Researcher: Our nanobody covers a largely helical, tyrosine-bearing surface on a helix-turn-helix type 11 domain-containing protein from Clostridium.

The target sequence is: MVYINSRCKKILEMLLNAEYYTSLKQITEELGVSKRSIYYDICKLNEWLTYYNVSELEIIRGKGIIISKKDKQKINMIVY

The starting nanobody is: EVQLVESGGGLVQAGGSLRLSCVASGITLSRRVMAWYRQPPGNERDWVATILPDGTRYADSVKGRFTVSRDNAKNTLYLQMNSLEPEDTATYYCWDLKTEIWGQGTLVTVSS

In silico complex, binder last:
Amino acid sequence: MVYINSRCKKILEMLLNAEYYTSLKQITEELGVSKRSIYYDICKLNEWLTYYNVSELEIIRGKGIIISKKDKQKINMIVY
Amino acid sequence: EVQLVESGGGLVQAGGSLRLSCVASGITLSRRVMAWYRQPPGNERDWVATILPDGTRYADSVKGRFTVSRDNAKNTLYLQMNSLEPEDTATYYCWDLKTEIWGQGTLVTVSS
């Protein structure tokens, strides 16, 4: 399995459990890291998602990130 | 056209084994994320197993009893089912993550 680090895993868990957009502010507050660090983590997550043919995460200006129900199902089959 | 065709289902006594096959056409199975699902009579489809380019994943109810594998030369996905229980009775489907295509299913009936 392609590895992702613990901070990326925490971000992924936040996004998988969310029903609505998760703002970058919510992520920075939860993890105690800078926005710059979160952009890096999103890039690493997108490499991981692309490896498994899942759609990349998109940061929507003014809203944040959301994972579709279909993509959540795909990700869950990979991680569990 | 992409097609997935399952086979190998049938009637088996509890404790028995079956191997299901899913033959693909129109796609190459190597390095794809694919899965087996099952639909018990009168119920929804449940996830069973996933094969990844670099690993496998199993539902808790089948861990240690079922093994998913693929033969790239035959373009075929397999599900080896051991220690079958009546609760394993279902129509089994293969599924391709990228195309989201389902097979037609193969019925497995486990008698007590």

Modeller: Numbering is sequential along each chain. The nanobody's CDR1 and CDR2 meet target Tyr52, its framework touches Met77, and CDR3 reaches Lys70 and Lys74. All structures and binding changes here are predictions, not measurements.

Researcher: What does Asp54Tyr + Lys98Gln do to the nanobody?

Modeller: Predicted binding is reduced. In CDR2, Asp54 hydrogen-bonds to target Tyr52 and the Met1 and Val2 backbone, while CDR3's Lys98 rests against target Asn53. The variant has no reliable pose, so its contacts are unknown.

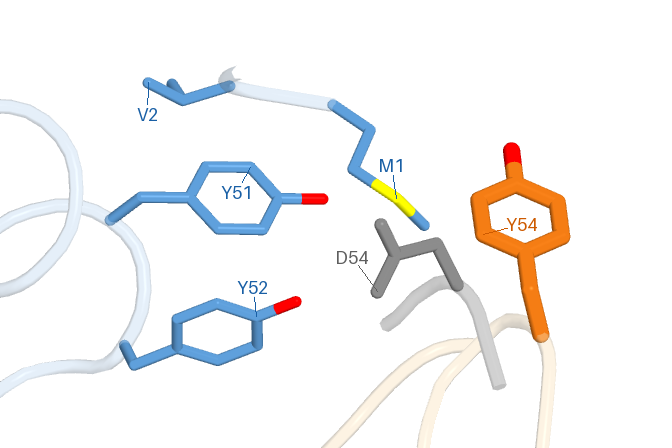
Asp54Tyr near target Met1, Val2, Tyr51 and Tyr52, with old side chains gray, new ones orange and target residues blue. Here and below, any dashes link polar atoms that lie close in one sampled model; the text counts only contacts that most of the models share.

Researcher: And Thr50Tyr + Arg57Phe, in CDR2?

Modeller: Computed binding goes down, and the pose is uncertain. Thr50 only grazes target Met77, but Arg57 hydrogen-bonds to the target's Ile78 backbone, which a phenylalanine side chain cannot do.

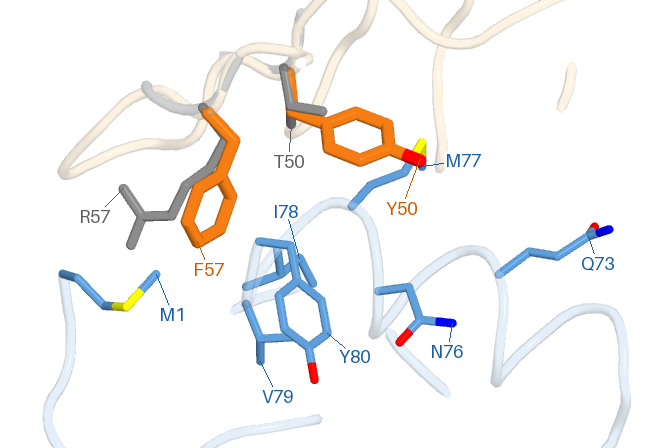
Thr50Tyr + Arg57Phe laid onto the parent's pose, near target Met77, Ile78 and Tyr80.

Researcher: Leu52Tyr + Lys98Tyr?

Modeller: A predicted loss, with no dependable placement. Leu52 in CDR2 nestles against target Tyr52 and Ile78, where a ring might be too bulky, though either substitution could be responsible.

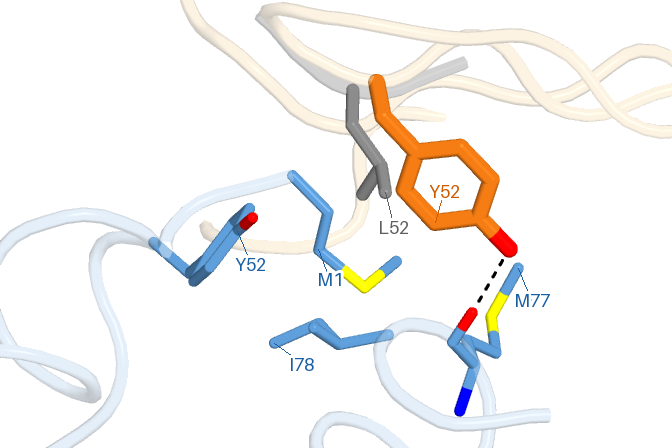
Leu52Tyr beside target Tyr52, Met77 and Ile78.

Researcher: What about Val33Asn, in CDR1?

Modeller: A large predicted gain, making this the parent. Valine simply leans on target Tyr52. Asparagine keeps that contact and hydrogen-bonds to target Asn53 and the Tyr51 backbone, probably satisfying polar groups that valine cannot. Framework Asp60 also gains a bond to target Tyr80.

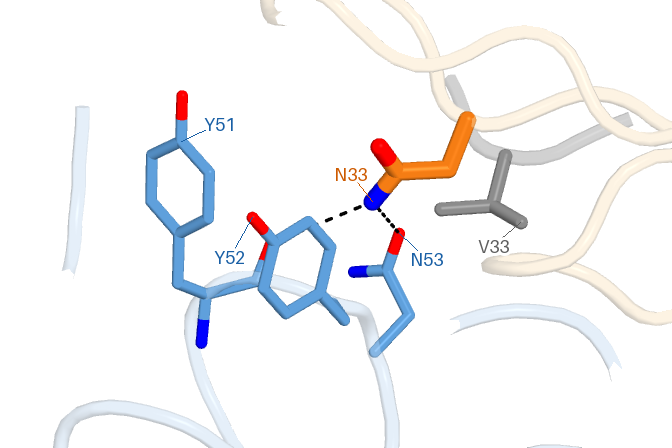
Val33Asn with target Tyr51, Tyr52 and Asn53.

Researcher: Arg31Lys + Asn33Ile?

Modeller: Computed binding drops sharply, leaving no trustworthy pose. Arg31 in CDR1 has no steady contact to lose, so I suspect isoleucine, which cannot make asparagine's side-chain hydrogen bonds.

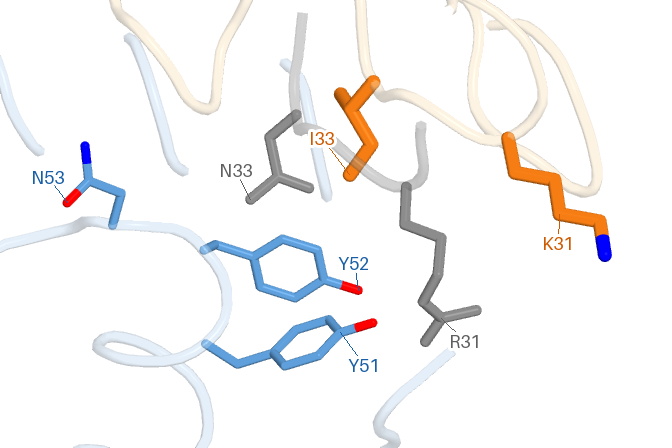
Arg31Lys + Asn33Ile, with target Tyr51, Tyr52 and Asn53.

Researcher: How does Asn33Ser + Leu97Phe fare?

Modeller: Predicted binding is improved, and both carry forward. Serine bonds to the target's Tyr52 backbone instead of Tyr51's, and to Asn53 through side chain and backbone. In CDR3, Leu97 touches target Met77 and Ile78, whereas phenylalanine spans Asn53, Lys74 and Met77. This pair alone cannot apportion the credit.

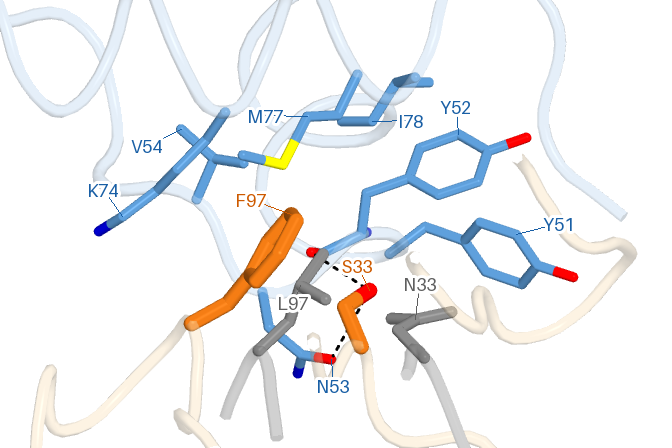
Asn33Ser + Leu97Phe among target Tyr52, Asn53, Lys74 and Met77.

Researcher: Ser33Leu + Lys98Tyr?

Modeller: A large predicted loss, without a credible pose. Lys98 hardly reaches the target in this parent, so losing serine's hydroxyl is the likelier cause.

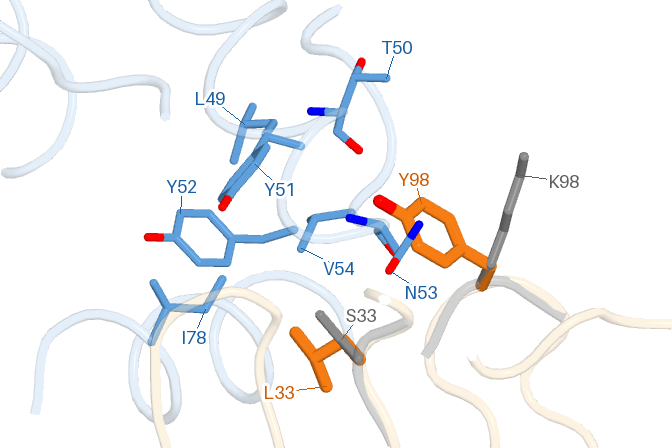
Ser33Leu + Lys98Tyr laid onto the parent's pose, near target Tyr51, Tyr52 and Asn53.

Researcher: Ser33Thr + Phe97Leu?

Modeller: Computed binding falls steeply. Threonine keeps serine's hydrogen bonds but no longer packs against target Asn53. Leucine gives up target Met77 for Val54, and framework Tyr37 and Trp47 lose Met77 too.

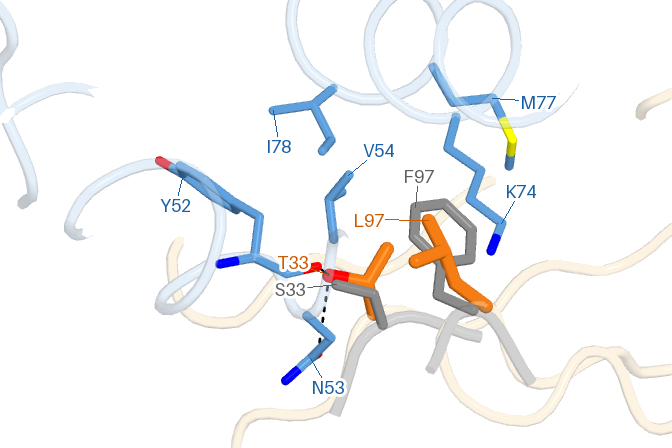
Ser33Thr + Phe97Leu near target Tyr52, Asn53, Val54 and Met77.

Researcher: And Phe97Leu alone?

Modeller: Predicted binding is reduced. Leucine again trades target Met77 for Val54 while keeping the backbone bond to Lys74, so the broader ring seems to fill this site better. The milder loss suggests that threonine's extra methyl at 33 carries its own cost.

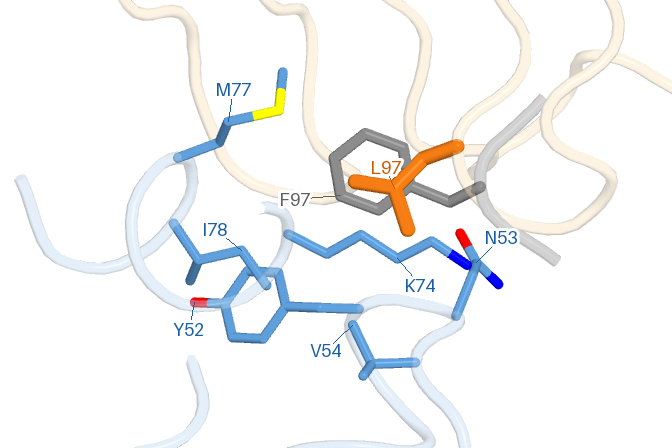
Phe97Leu with target Asn53, Val54, Lys74 and Met77.

Researcher: What comes of Arg31Gly + Thr50Val?

Modeller: Computed binding goes up, giving a new parent. Position 31 still only brushes target Asn53. Valine contacts target Met77 as threonine does, but swaps a hydroxyl for a methyl, which may suit that greasy neighbor. Phe97 adds target Ile78, and Asp54 adds Tyr51. Either substitution could be responsible.

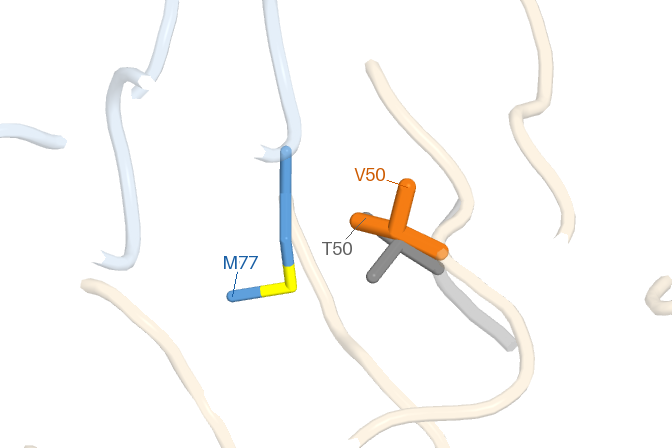
Thr50Val beside target Met77.

Researcher: Ser33Asn + Pro53Arg?

Modeller: That brings a predicted loss. Asparagine bonds to the target's Tyr51 backbone in place of Tyr52's. Pro53 in CDR2 lies against both tyrosines, whereas arginine contacts only Tyr51, and its new hydrogen bond there apparently doesn't compensate.

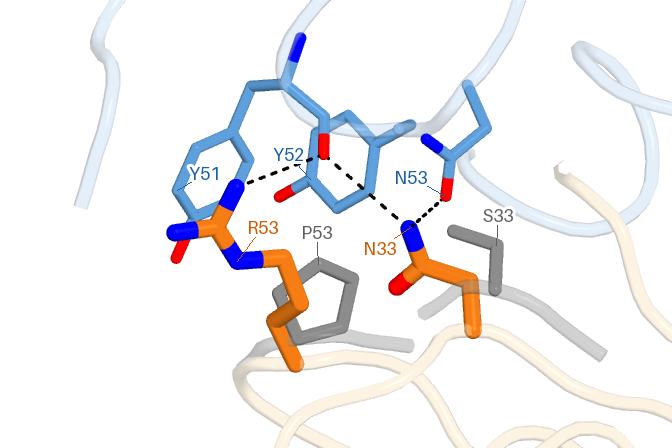
Ser33Asn + Pro53Arg with target Tyr51, Tyr52 and Asn53.

Researcher: Ser33Leu + Tyr58Val?

Modeller: Predicted binding is greatly reduced. Leu33 touches target Tyr52 but makes none of serine's hydrogen bonds, and binder Leu52 and Pro53 lose that tyrosine, perhaps through crowding. Position 58 in CDR2 skims target Tyr80 either way.

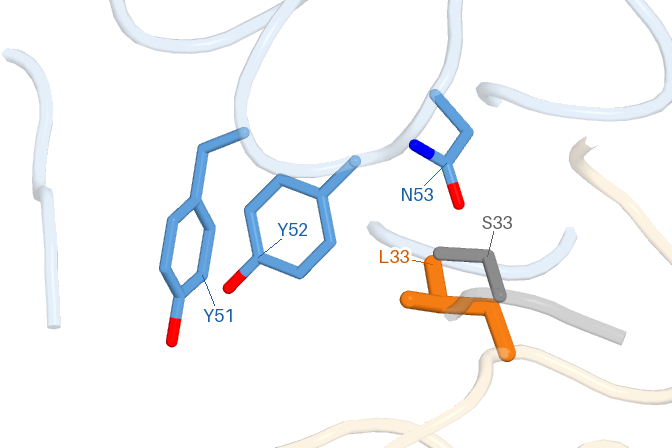
Ser33Leu near target Tyr51, Tyr52 and Asn53.

Researcher: Tyr58Phe by itself?

Modeller: Predicted binding is essentially unchanged, and the parent stays. Both rings scarcely reach target Tyr80, so the hydroxyl seems dispensable.

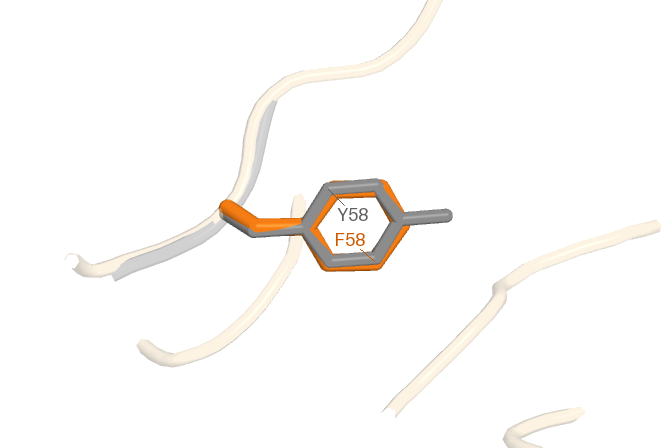
Tyr58Phe, with no target residue close enough to draw.

Researcher: Arg32Ser + Pro53Asp?

Modeller: The predicted loss is large. Position 32 in CDR1 stays marginal to target Asn53. Aspartate keeps target Tyr51 but loses Tyr52, and its charge may be a poor substitute for proline's nonpolar ring.

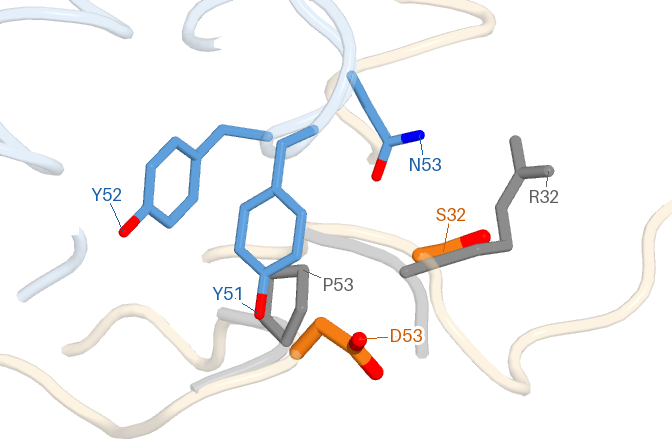
Arg32Ser + Pro53Asp near target Tyr51, Tyr52 and Asn53.

Researcher: Pro53Ile + Phe97Leu?

Modeller: Computed binding goes far down. Isoleucine also misses target Tyr52, hinting that proline's shape matters beyond being nonpolar. Leu97 retains only the backbone bond to target Lys74, and Ser33 loses part of its hydrogen bonding.

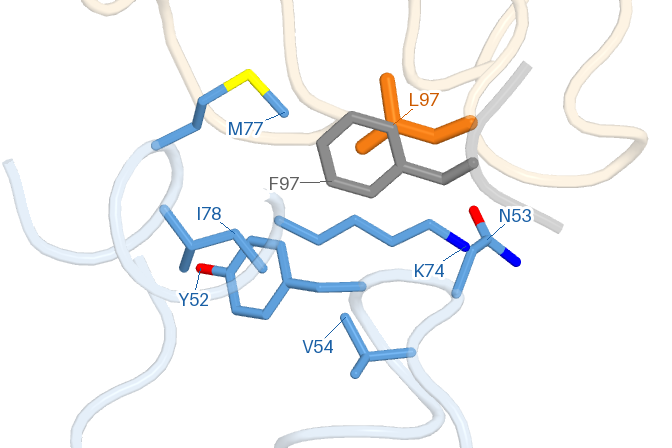
Phe97Leu among target Asn53, Lys74, Met77 and Ile78.

Researcher: What about Leu52Lys?

Modeller: There is a large predicted loss, and no convincing pose. Leucine sits against target Tyr52 and Ile78, so lysine would presumably push a charge into a hydrophobic contact.

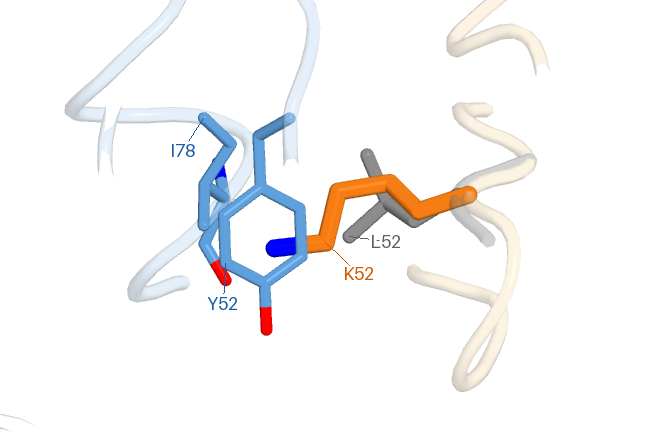
Leu52Lys laid onto the parent's pose, beside target Tyr52 and Ile78.

Researcher: Gly31Val + Asp54Val?

Modeller: Predicted binding is reduced. Position 31 remains peripheral. Asp54 touches target Tyr51 and Tyr52 and hydrogen-bonds to the latter, while valine meets only Met1. Asp60 also loses its bond to target Tyr80. Those missing polar links may explain it.

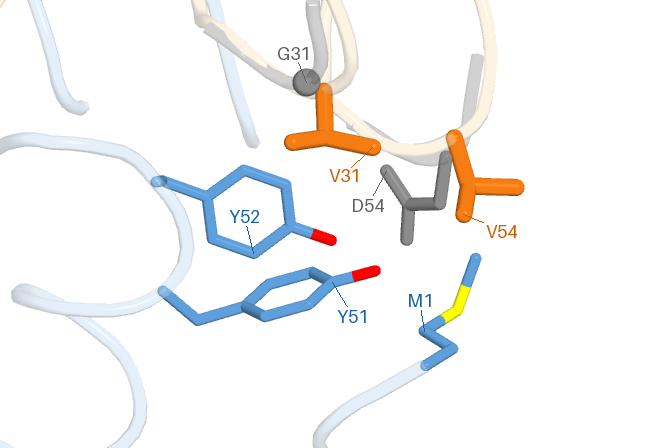
Gly31Val + Asp54Val, with target Met1, Tyr51 and Tyr52.

Researcher: Ser33Pro + Lys98Arg?

Modeller: Computed binding declines sharply. Proline touches target Tyr52 and Asn53 but, lacking both a hydroxyl and a backbone NH, makes none of serine's hydrogen bonds. Arginine's added contact with target Asn53 apparently cannot offset that.

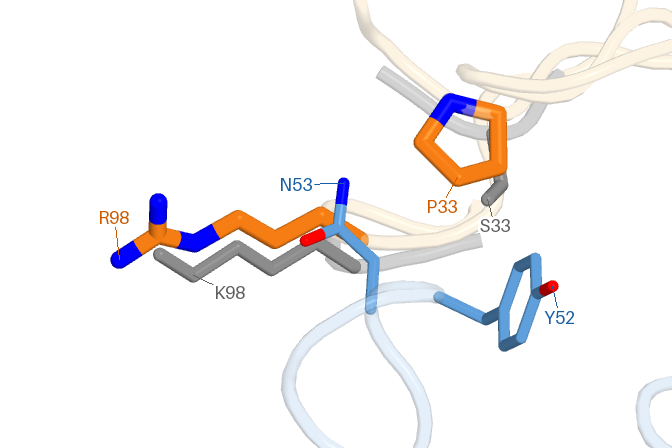
Ser33Pro + Lys98Arg near target Tyr52 and Asn53.

Researcher: Which design comes out best overall?

Modeller: The one carrying Arg31Gly + Val33Ser + Thr50Val + Leu97Phe, a large predicted gain over the start, with a confidently modelled interface.

Its sequence is: EVQLVESGGGLVQAGGSLRLSCVASGITLSGRSMAWYRQPPGNERDWVAVILPDGTRYADSVKGRFTVSRDNAKNTLYLQMNSLEPEDTATYYCWDFKTEIWGQGTLVTVSS

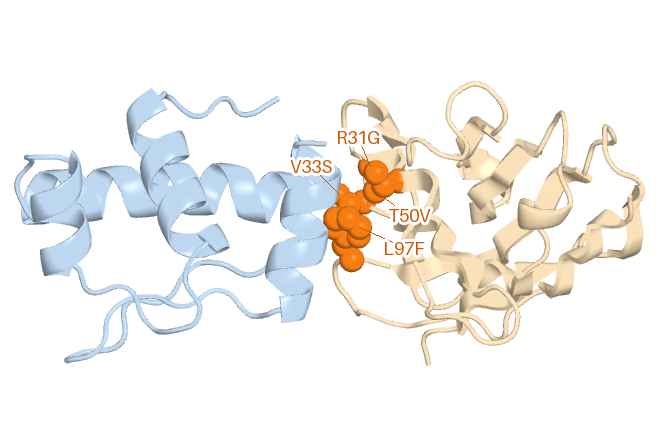
The final complex, target pale blue and nanobody pale orange, with side chains that differ from the start as orange spheres.

Researcher: So what does this target want from a binder?

Modeller: The predictions favor a small hydrogen-bonding residue at binder position 33, facing target Asn53 and the neighboring backbone. Serine serves in the best design, and asparagine beats valine. Around target Tyr51 and Tyr52, they favor Leu52 and Pro53 for packing and Asp54 for a hydrogen bond.

The target's Lys74, Met77 and Ile78 suit an aromatic ring at 97, with binder Tyr37, Trp47 and Val50 also covering Met77. At the edges, the best design keeps Arg57 bonded to the target's Ile78 backbone, Asp60 bonded to Tyr80, and Glu100 in salt bridges with Lys70 and Lys74.

The predictions argue against lysine at 52 and leucine at 97. Less certainly, since these come only in pairs, they disfavor nonpolar or branched residues at 33 and replacing Pro53 or Asp54.